# Side-chain swaps in a nanobody against fatty acid-binding protein 5

The target, fatty acid-binding protein 5: MAIDAFLGKWCLISSEGFDEYMKELGVGMAMRKMGSMAKPDVYIIKDGDTITVKTESTFKTSQFSFKLGEKFEENTLDGRKTQTLVSLKDDGSLIQEQEWDGKKTIITRKLVDGQLVVECDMNGIKCVRVYQKA

The starting nanobody: QVQLVESGGGMVQPGGSLRLSCAASGFTFSIIGMIWVRRAPGKGPEWVSTIISNGSFINYADSVKGRFTISRDNAKNTLYLQMNSLKPEDTALYYCAAATFYEKKDHWGQGTQVTVSS

Backbone model:
């Protein structure tokens, strides 16, 4: 299955635009600077139809679980409660749409040359974070 | 309610030293990361330094690295900034902040003024 290629442990190797993206989300400076210091590991796990994305860092661990195509309430790491939908596109990209308070952000996960590329977009403010398979 | 109160600012000649304190109340200080931020006249906020809850990971802005030392005393709920080899460029209002605030906007107190001039 196309989702199976995302499974495993992923270690952060680069980050661009993360502070700016978090600022556009409304994250305060203290939490942005703590978040920018983090070098998280991301675990993507499947159990039946349920997919779990777990983020671990020195500062905080969080996770969320979902089924593709089914909306759910997500408690984000930065403290938002969102209505979230995760879907798989025909090109193999995993699209996470978060909506809250009339706002929306889109998080796109792709596999490029064996690396996990995570692209975030809030109101045209973009972030790219790249992970390598552990 | 969350309160952060900065102190220890003053006037000092270039090359001098000051030690800033940030007294924290209204939250569990020992499990929360802290930062120092400064605002020079006519400028926006500039991050200075970060320390995690247990003190084992610390980072500094390049402009202060080697001259400033952040520390914390979790038993006293107090954050510190030791500032050595002060330069006129360090003149600013200094604030502390905690990574516990849910954001509607940054929460700043009065700060403590540091003025470096001959």
């Amino acid at each position: 299955m196309a989702i199976d290629a995302f499974l495993g442990k992923w270690c952060l190797i680069s980050s661009e635009g993360f502070d700016e993206y978090m600022k556009e989300l409304g994250v305060g400076m203290a939490m942005r600077k703590m978040g920018s210091m983090a070098k998280p590991d991301v675990y993507i796990i499947k159990d039946g139809d349920t997919i779990t994305v777990k983020t671990e860092s020195t500062f905080k661990t969080s996770q969320f679980s979902f089924k593709l195509g089914e909306k759910f309430e997500e408690n984000t790491l930065d403290g938002r409660k969102t209505q979230t939908l995760v879907s798989l596109k025909d090109d193999g990209s995993l699209i996470q749409e978060q909506e809250w308070d009339g706002k929306k952000t889109i998080i796109t996960r792709k596999l490029v040359d064996g690396q996990l590329v995570v692209e975030c977009d809030m109101n045209g403010i973009k972030c790219v974070r790249v992970y390598q398979k552990a | 309610q969350v309160q952060l109160v900065e102190s220890g600012g003053g006037m000092v000649q270039p090359g001098g030293s000051l030690r800033l304190s940030c007294a924290a109340s209204g939250f569990t200080f020992s499990i929360i990361g802290m930062i120092w931020v400064r605002r020079a006249p006519g400028k926006g906020p500039e991050w200075v330094s970060t320390i995690i809850s247990n003190g084992s990971f610390i980072n500094y802005a390049d402009s202060v690295k080697g001259r400033f030392t952040i520390s914390r005393d979790n038993a006293k709920n107090t954050l510190y900034l030791q500032m050595n080899s002060l330069k006129p460029e360090d003149t600013a209002l200094y604030y502390c902040a905690a990574a516990t605030f849910y954001e509607k906007k940054d929460h700043w107190g009065q700060g403590t003024q540091v003025t470096v001039s001959s």

The starting site centres on a methionine-rich target helix. Binder Ile35, Val37 and Pro45 gather around target Met29, while CDR2 covers target Met34 and Met37. Numbering is sequential along each chain, not by an antibody scheme.

Every structure and binding effect here is computed, not measured. Each candidate makes one swap in the parent, the best design so far.

## 1. T100M

T100M greatly improves predicted binding, and this candidate becomes the parent. In CDR3, Thr100 has no lasting target contact, and Met100 only grazes target Met31 and Leu77. Its neighbours gain more: binder Phe101 now meets target Leu77, and binder Tyr102 meets target Lys60 and Thr76. Methionine may help mainly by positioning the loop.

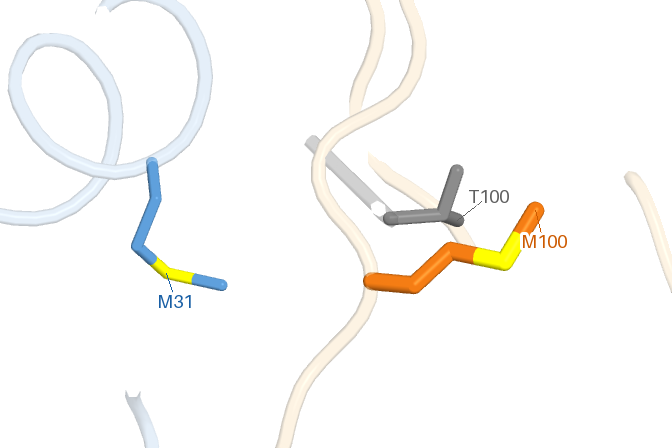
T100M beside target Met31, with the old side chain gray, the new one orange and the target blue. In every panel, a dashed line is a polar contact in that particular model; the description keeps to bonds found in a majority of the models.

## 2. I58T

For I58T, predicted binding shows no clear change, so the parent stays. Isoleucine and threonine both merely brush target Met37, suggesting that this CDR2 side chain contributes little to the interface.

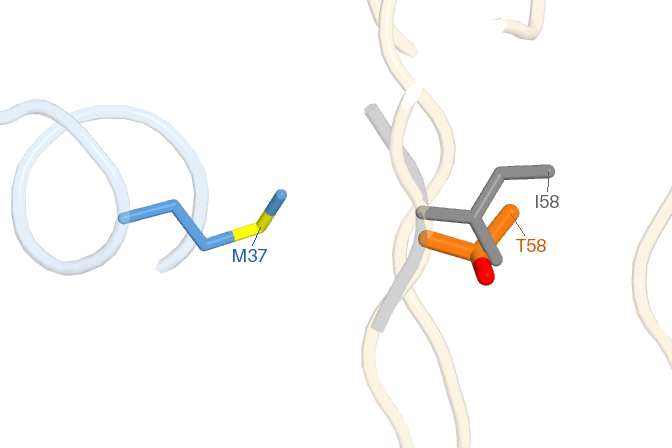
I58T beside target Met37.

## 3. G33S

With G33S, the modelled association seems to deteriorate sharply, and the swap is dropped. Gly33 in CDR1 lies just within reach of target Met34. There may be no room for a side chain here, but the serine candidate cannot be placed reliably, so crowding remains a guess.

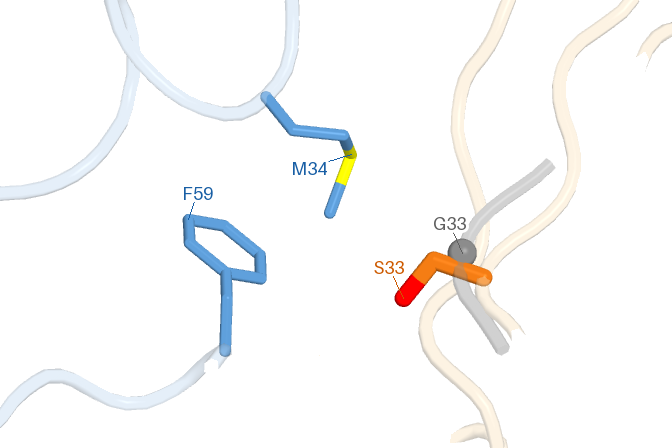
G33S with target Met34 and Phe59.

## 4. Y102G

After Y102G, the binder is predicted to hold the target more loosely than the parent does. Tyr102 rests against target Lys60, Thr76 and Leu77, and its backbone hydrogen-bonds to that of Leu77. Glycine keeps the bond but loses the packing, which suggests that the ring adds grip of its own. Tyrosine stays.

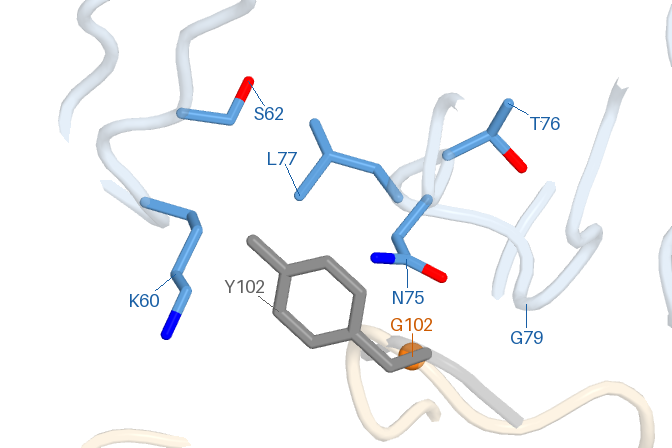
Y102G with target Lys60, Thr76 and Leu77.

## 5. Y102D

Swap in Y102D and the predicted result is a much weaker binder, which is set aside. Asp102 keeps neither the packing nor the backbone bond. Binder Lys104 also leaves target Gly79 and its salt bridge with target Asp101, forming a backbone bond to target Gly28 instead. A short, charged side chain apparently disturbs this loop more than having no side chain does.

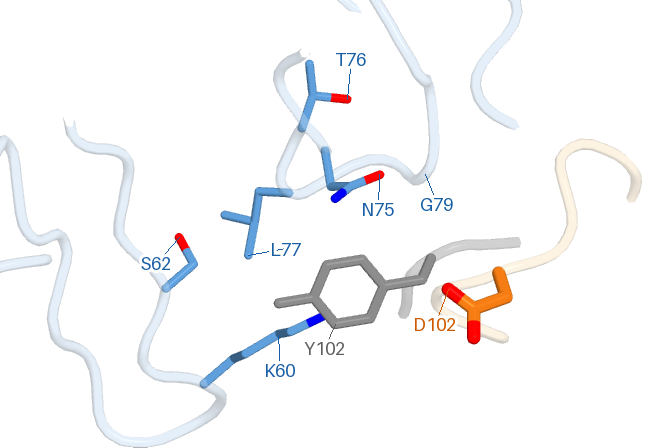
Y102D with target Lys60, Thr76 and Leu77.

## 6. D106A

Relative to the parent, D106A greatly reduces computed binding and is not kept. Asp106 in CDR3 lies against target Gly28 and Ala30 and hydrogen-bonds to the backbone of target Met29, Ala30 and Met31. A carboxylate suits the start of a helix, where backbone NH groups lack partners. Alanine only skims Ala30 and Met31, and although packing also shifts elsewhere, the missing bonds probably explain the loss.

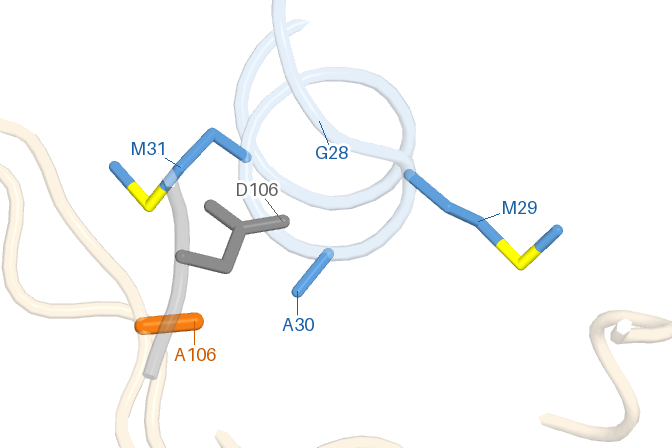
D106A with target Gly28, Met29, Ala30 and Met31.

## 7. F101D

For F101D, the direction of predicted binding is downward, and the parent stands. Phe101 contacts target Met31, Phe59, Lys60 and Leu77, whereas aspartate forms a salt bridge with Lys60. Binder Tyr102 also shifts to target Asp78 and Arg80. The new charge pair apparently cannot repay the lost nonpolar packing.

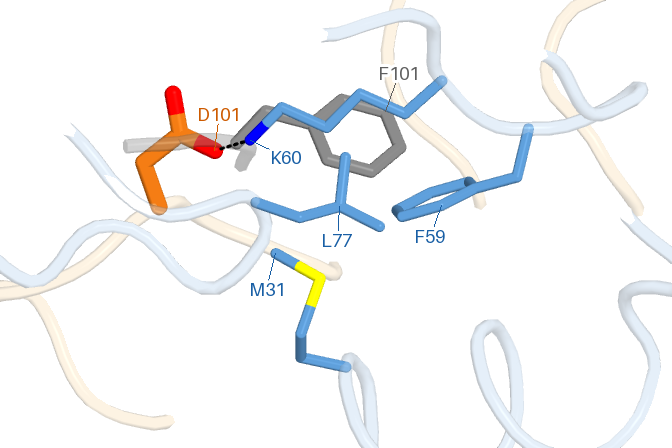
F101D with target Met31, Phe59, Lys60 and Leu77.

## 8. E103D

With E103D, the computed association seems to weaken greatly, so glutamate stays. Binder Glu103 only brushes target Leu77, Asp78 and Gly79, and aspartate makes no persistent contact. Nearby, binder Tyr102 loses target Thr76 and its bond to target Leu77, while binder Lys104 loses target Gly79. Since charge is unchanged, side-chain length may matter for the loop's shape.

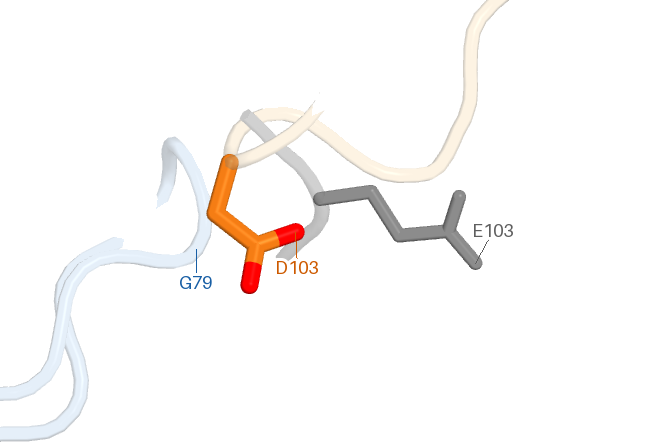
E103D near target Gly79, with the old binder superimposed on the new pose.

## 9. F101I

After F101I, the expected hold on the target is looser, and the parent is retained. Isoleucine is hydrophobic too, but it scarcely reaches target Met31, Lys60 and Leu77 and misses target Phe59. This patch seems to need the reach and flat face of a ring.

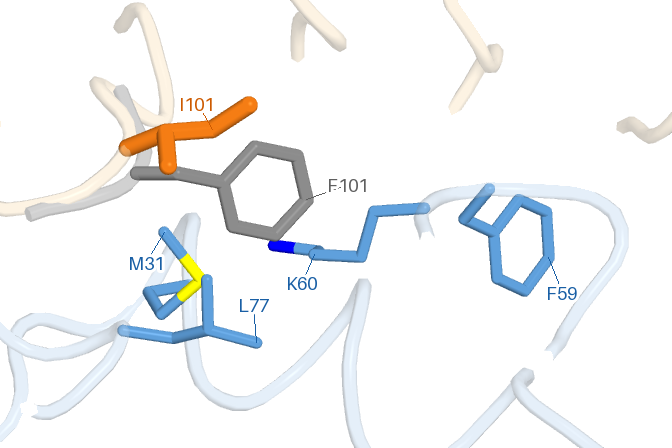
F101I with target Met31, Phe59, Lys60 and Leu77.

## 10. D106L

Swap in D106L and the binder ends up far weaker in prediction, so aspartate remains. No dependable pose emerges to explain this. Still, leucine, like alanine, has no side-chain acceptor for the backbone of target Met29, Ala30 and Met31, and extra bulk appears to be no substitute.

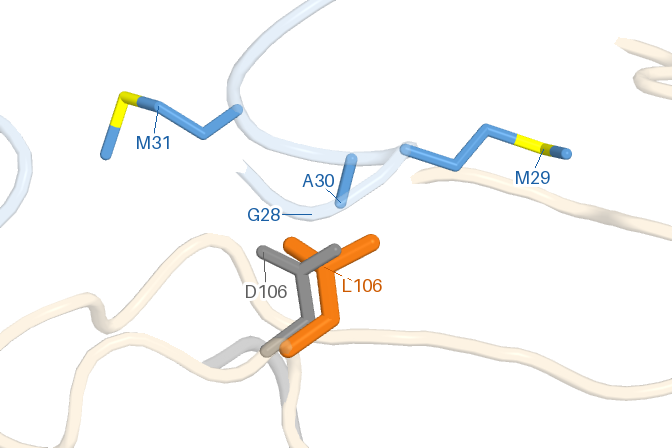
D106L overlaid on the parent's pose, with target Gly28, Met29, Ala30 and Met31.

## 11. E103K

E103K cuts predicted binding steeply and is discarded. It reverses the charge near target Asp78 and Gly79, but the pose is too uncertain to interpret. Glutamate's faint target contacts do not explain why both aspartate and lysine cost so much.

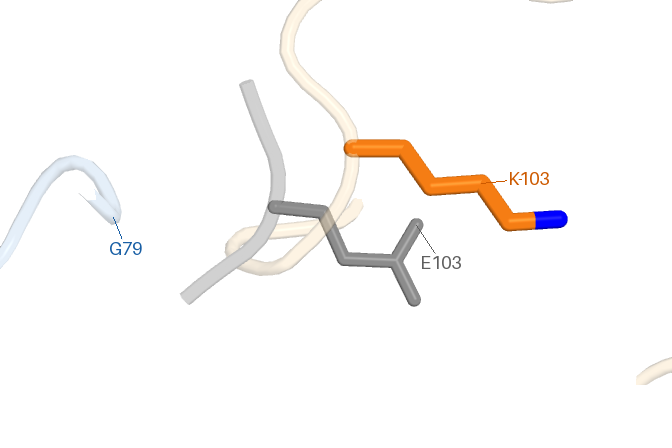
E103K near target Gly79.

## 12. F57D

For F57D, predicted binding moves upward, and this candidate becomes the parent. Phe57 in CDR2 only skims target Met37 and Phe59, while the smaller aspartate settles against Met37. A polar group may suit this edge of the site better than an underused ring, though the contacts give no firm explanation.

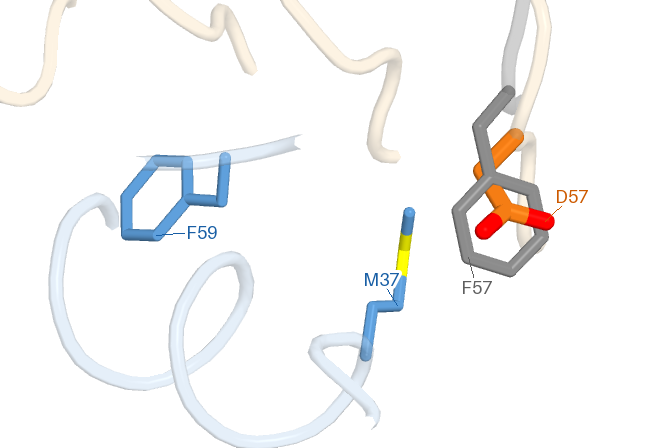
F57D with target Met37 and Phe59.

## 13. I52F

With I52F, the modelled association seems to improve, and the swap joins T100M and F57D in the parent. Ile52 in CDR2 leans only on target Met34. Phenylalanine keeps that contact and adds target Met37, Ala38, Thr58 and Phe59. Spanning this mostly nonpolar surface probably outweighs the contact that binder Phe101 loses with target Met31.

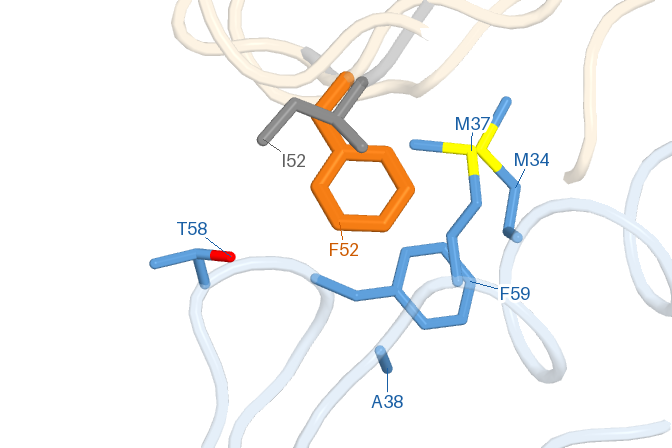
I52F with target Met34, Met37, Ala38, Thr58 and Phe59.

## 14. F52M

After F52M, the binder is predicted to hold on about as tightly as the parent, which stays. Methionine reaches the same target residues except Thr58. A long, flexible, nonpolar side chain can apparently stand in for the ring here.

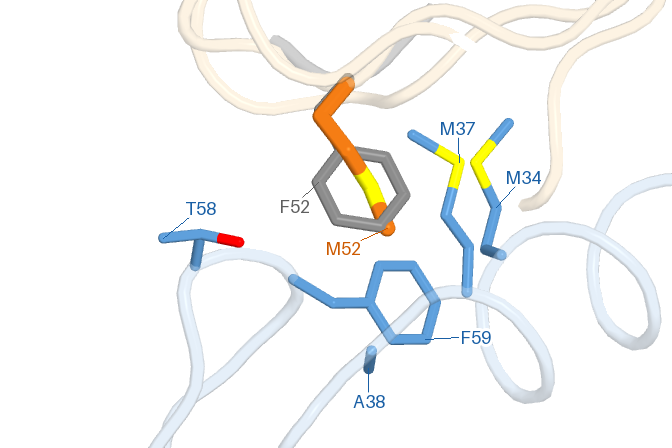
F52M with target Met34, Met37, Ala38, Thr58 and Phe59.

## 15. F101D

Swap F101D into the present parent and predicted binding ends up much weaker, so phenylalanine stays. Aspartate again pairs with target Lys60 and now touches target Gly79, but gives up target Phe59 and Leu77. Binder Phe52, Ala99 and Tyr102 lose packing too. As in candidate 7, a salt bridge seems a poor trade for the ring.

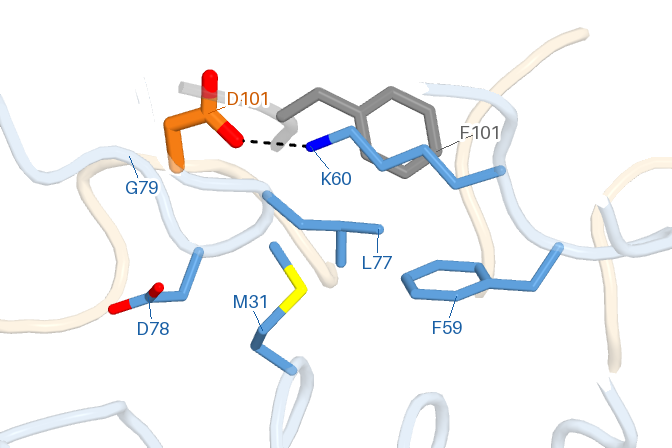
F101D with target Phe59, Lys60, Leu77 and Gly79.

## 16. Y102M

Y102M strongly reduces computed binding and is not carried forward. Methionine preserves both the packing and the backbone bond with target Leu77, but loses target Thr76. Binder Lys104 also parts from target Gly79 and Asp101. Tyrosine may therefore help align the loop as well as cover the target.

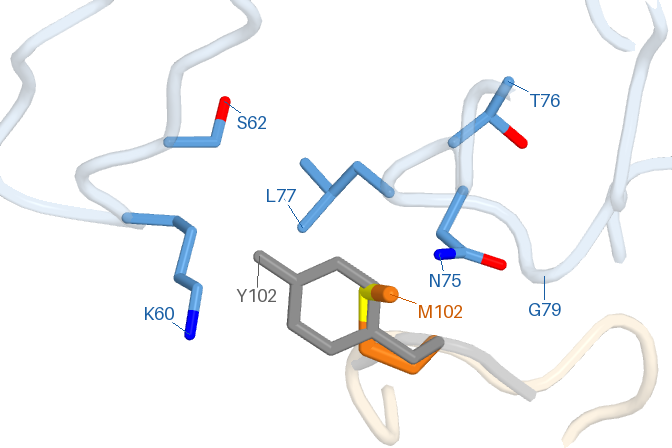
Y102M with target Thr76, Leu77 and Gly79.

## 17. F52T

For F52T, predicted binding heads sharply downward, and the parent is unchanged. Small, polar threonine hardly reaches target Met34 and Met37 and leaves the rest of the ring's patch uncovered. Binder Asp57 loses a hydrogen bond to target Thr58, and CDR3 loses some packing on target Thr76 and Leu77. Together with isoleucine and methionine, this points to a need for nonpolar reach.

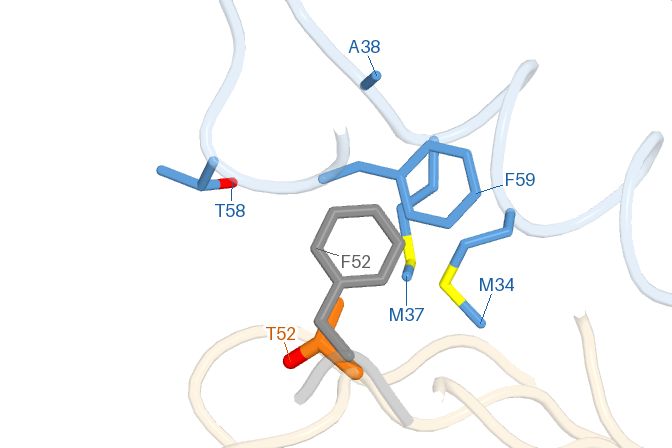
F52T with target Met34, Met37, Ala38, Thr58 and Phe59.

## What this target wants from a binder

The best design is candidate 13, which carries T100M, F57D and I52F. It is predicted to bind far better than the start, with a confidently modelled interface.

Its sequence: QVQLVESGGGMVQPGGSLRLSCAASGFTFSIIGMIWVRRAPGKGPEWVSTIFSNGSDINYADSVKGRFTISRDNAKNTLYLQMNSLKPEDTALYYCAAAMFYEKKDHWGQGTQVTVSS

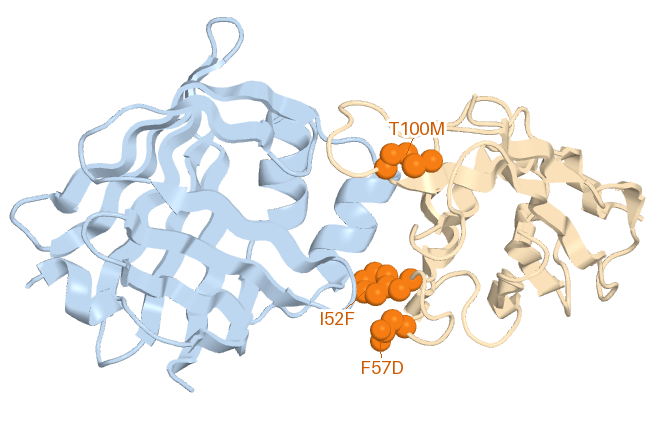
The final complex, with the target pale blue, the binder pale orange and the side chains changed by I52F, F57D and T100M as orange spheres.

Along the target helix, the predictions favor binder Asp106 to bond with the backbone of Met29 through Met31. At binder position 52 they favor a large nonpolar side chain, phenylalanine or methionine, to span target Met34, Met37 and Phe59. Nearby, aspartate is preferred to phenylalanine at binder position 57, while position 58 accepts isoleucine or threonine. Binder Ile35, Val37, Pro45, Trp47 and Thr50 also line the helix, but no swap tests them.

In CDR3, the predictions favor Met100, apparently as loop support, and aromatic Phe101 and Tyr102 against target Phe59, Lys60, Thr76 and Leu77. Binder Lys104 adds a salt bridge to target Asp101.

The predictions argue against serine at binder position 33, a short polar residue at 52, losing the ring at 101 or 102, and nonpolar replacements at 106. They also argue against shortening Glu103 or reversing its charge: a residue with little target contact is not necessarily free to change.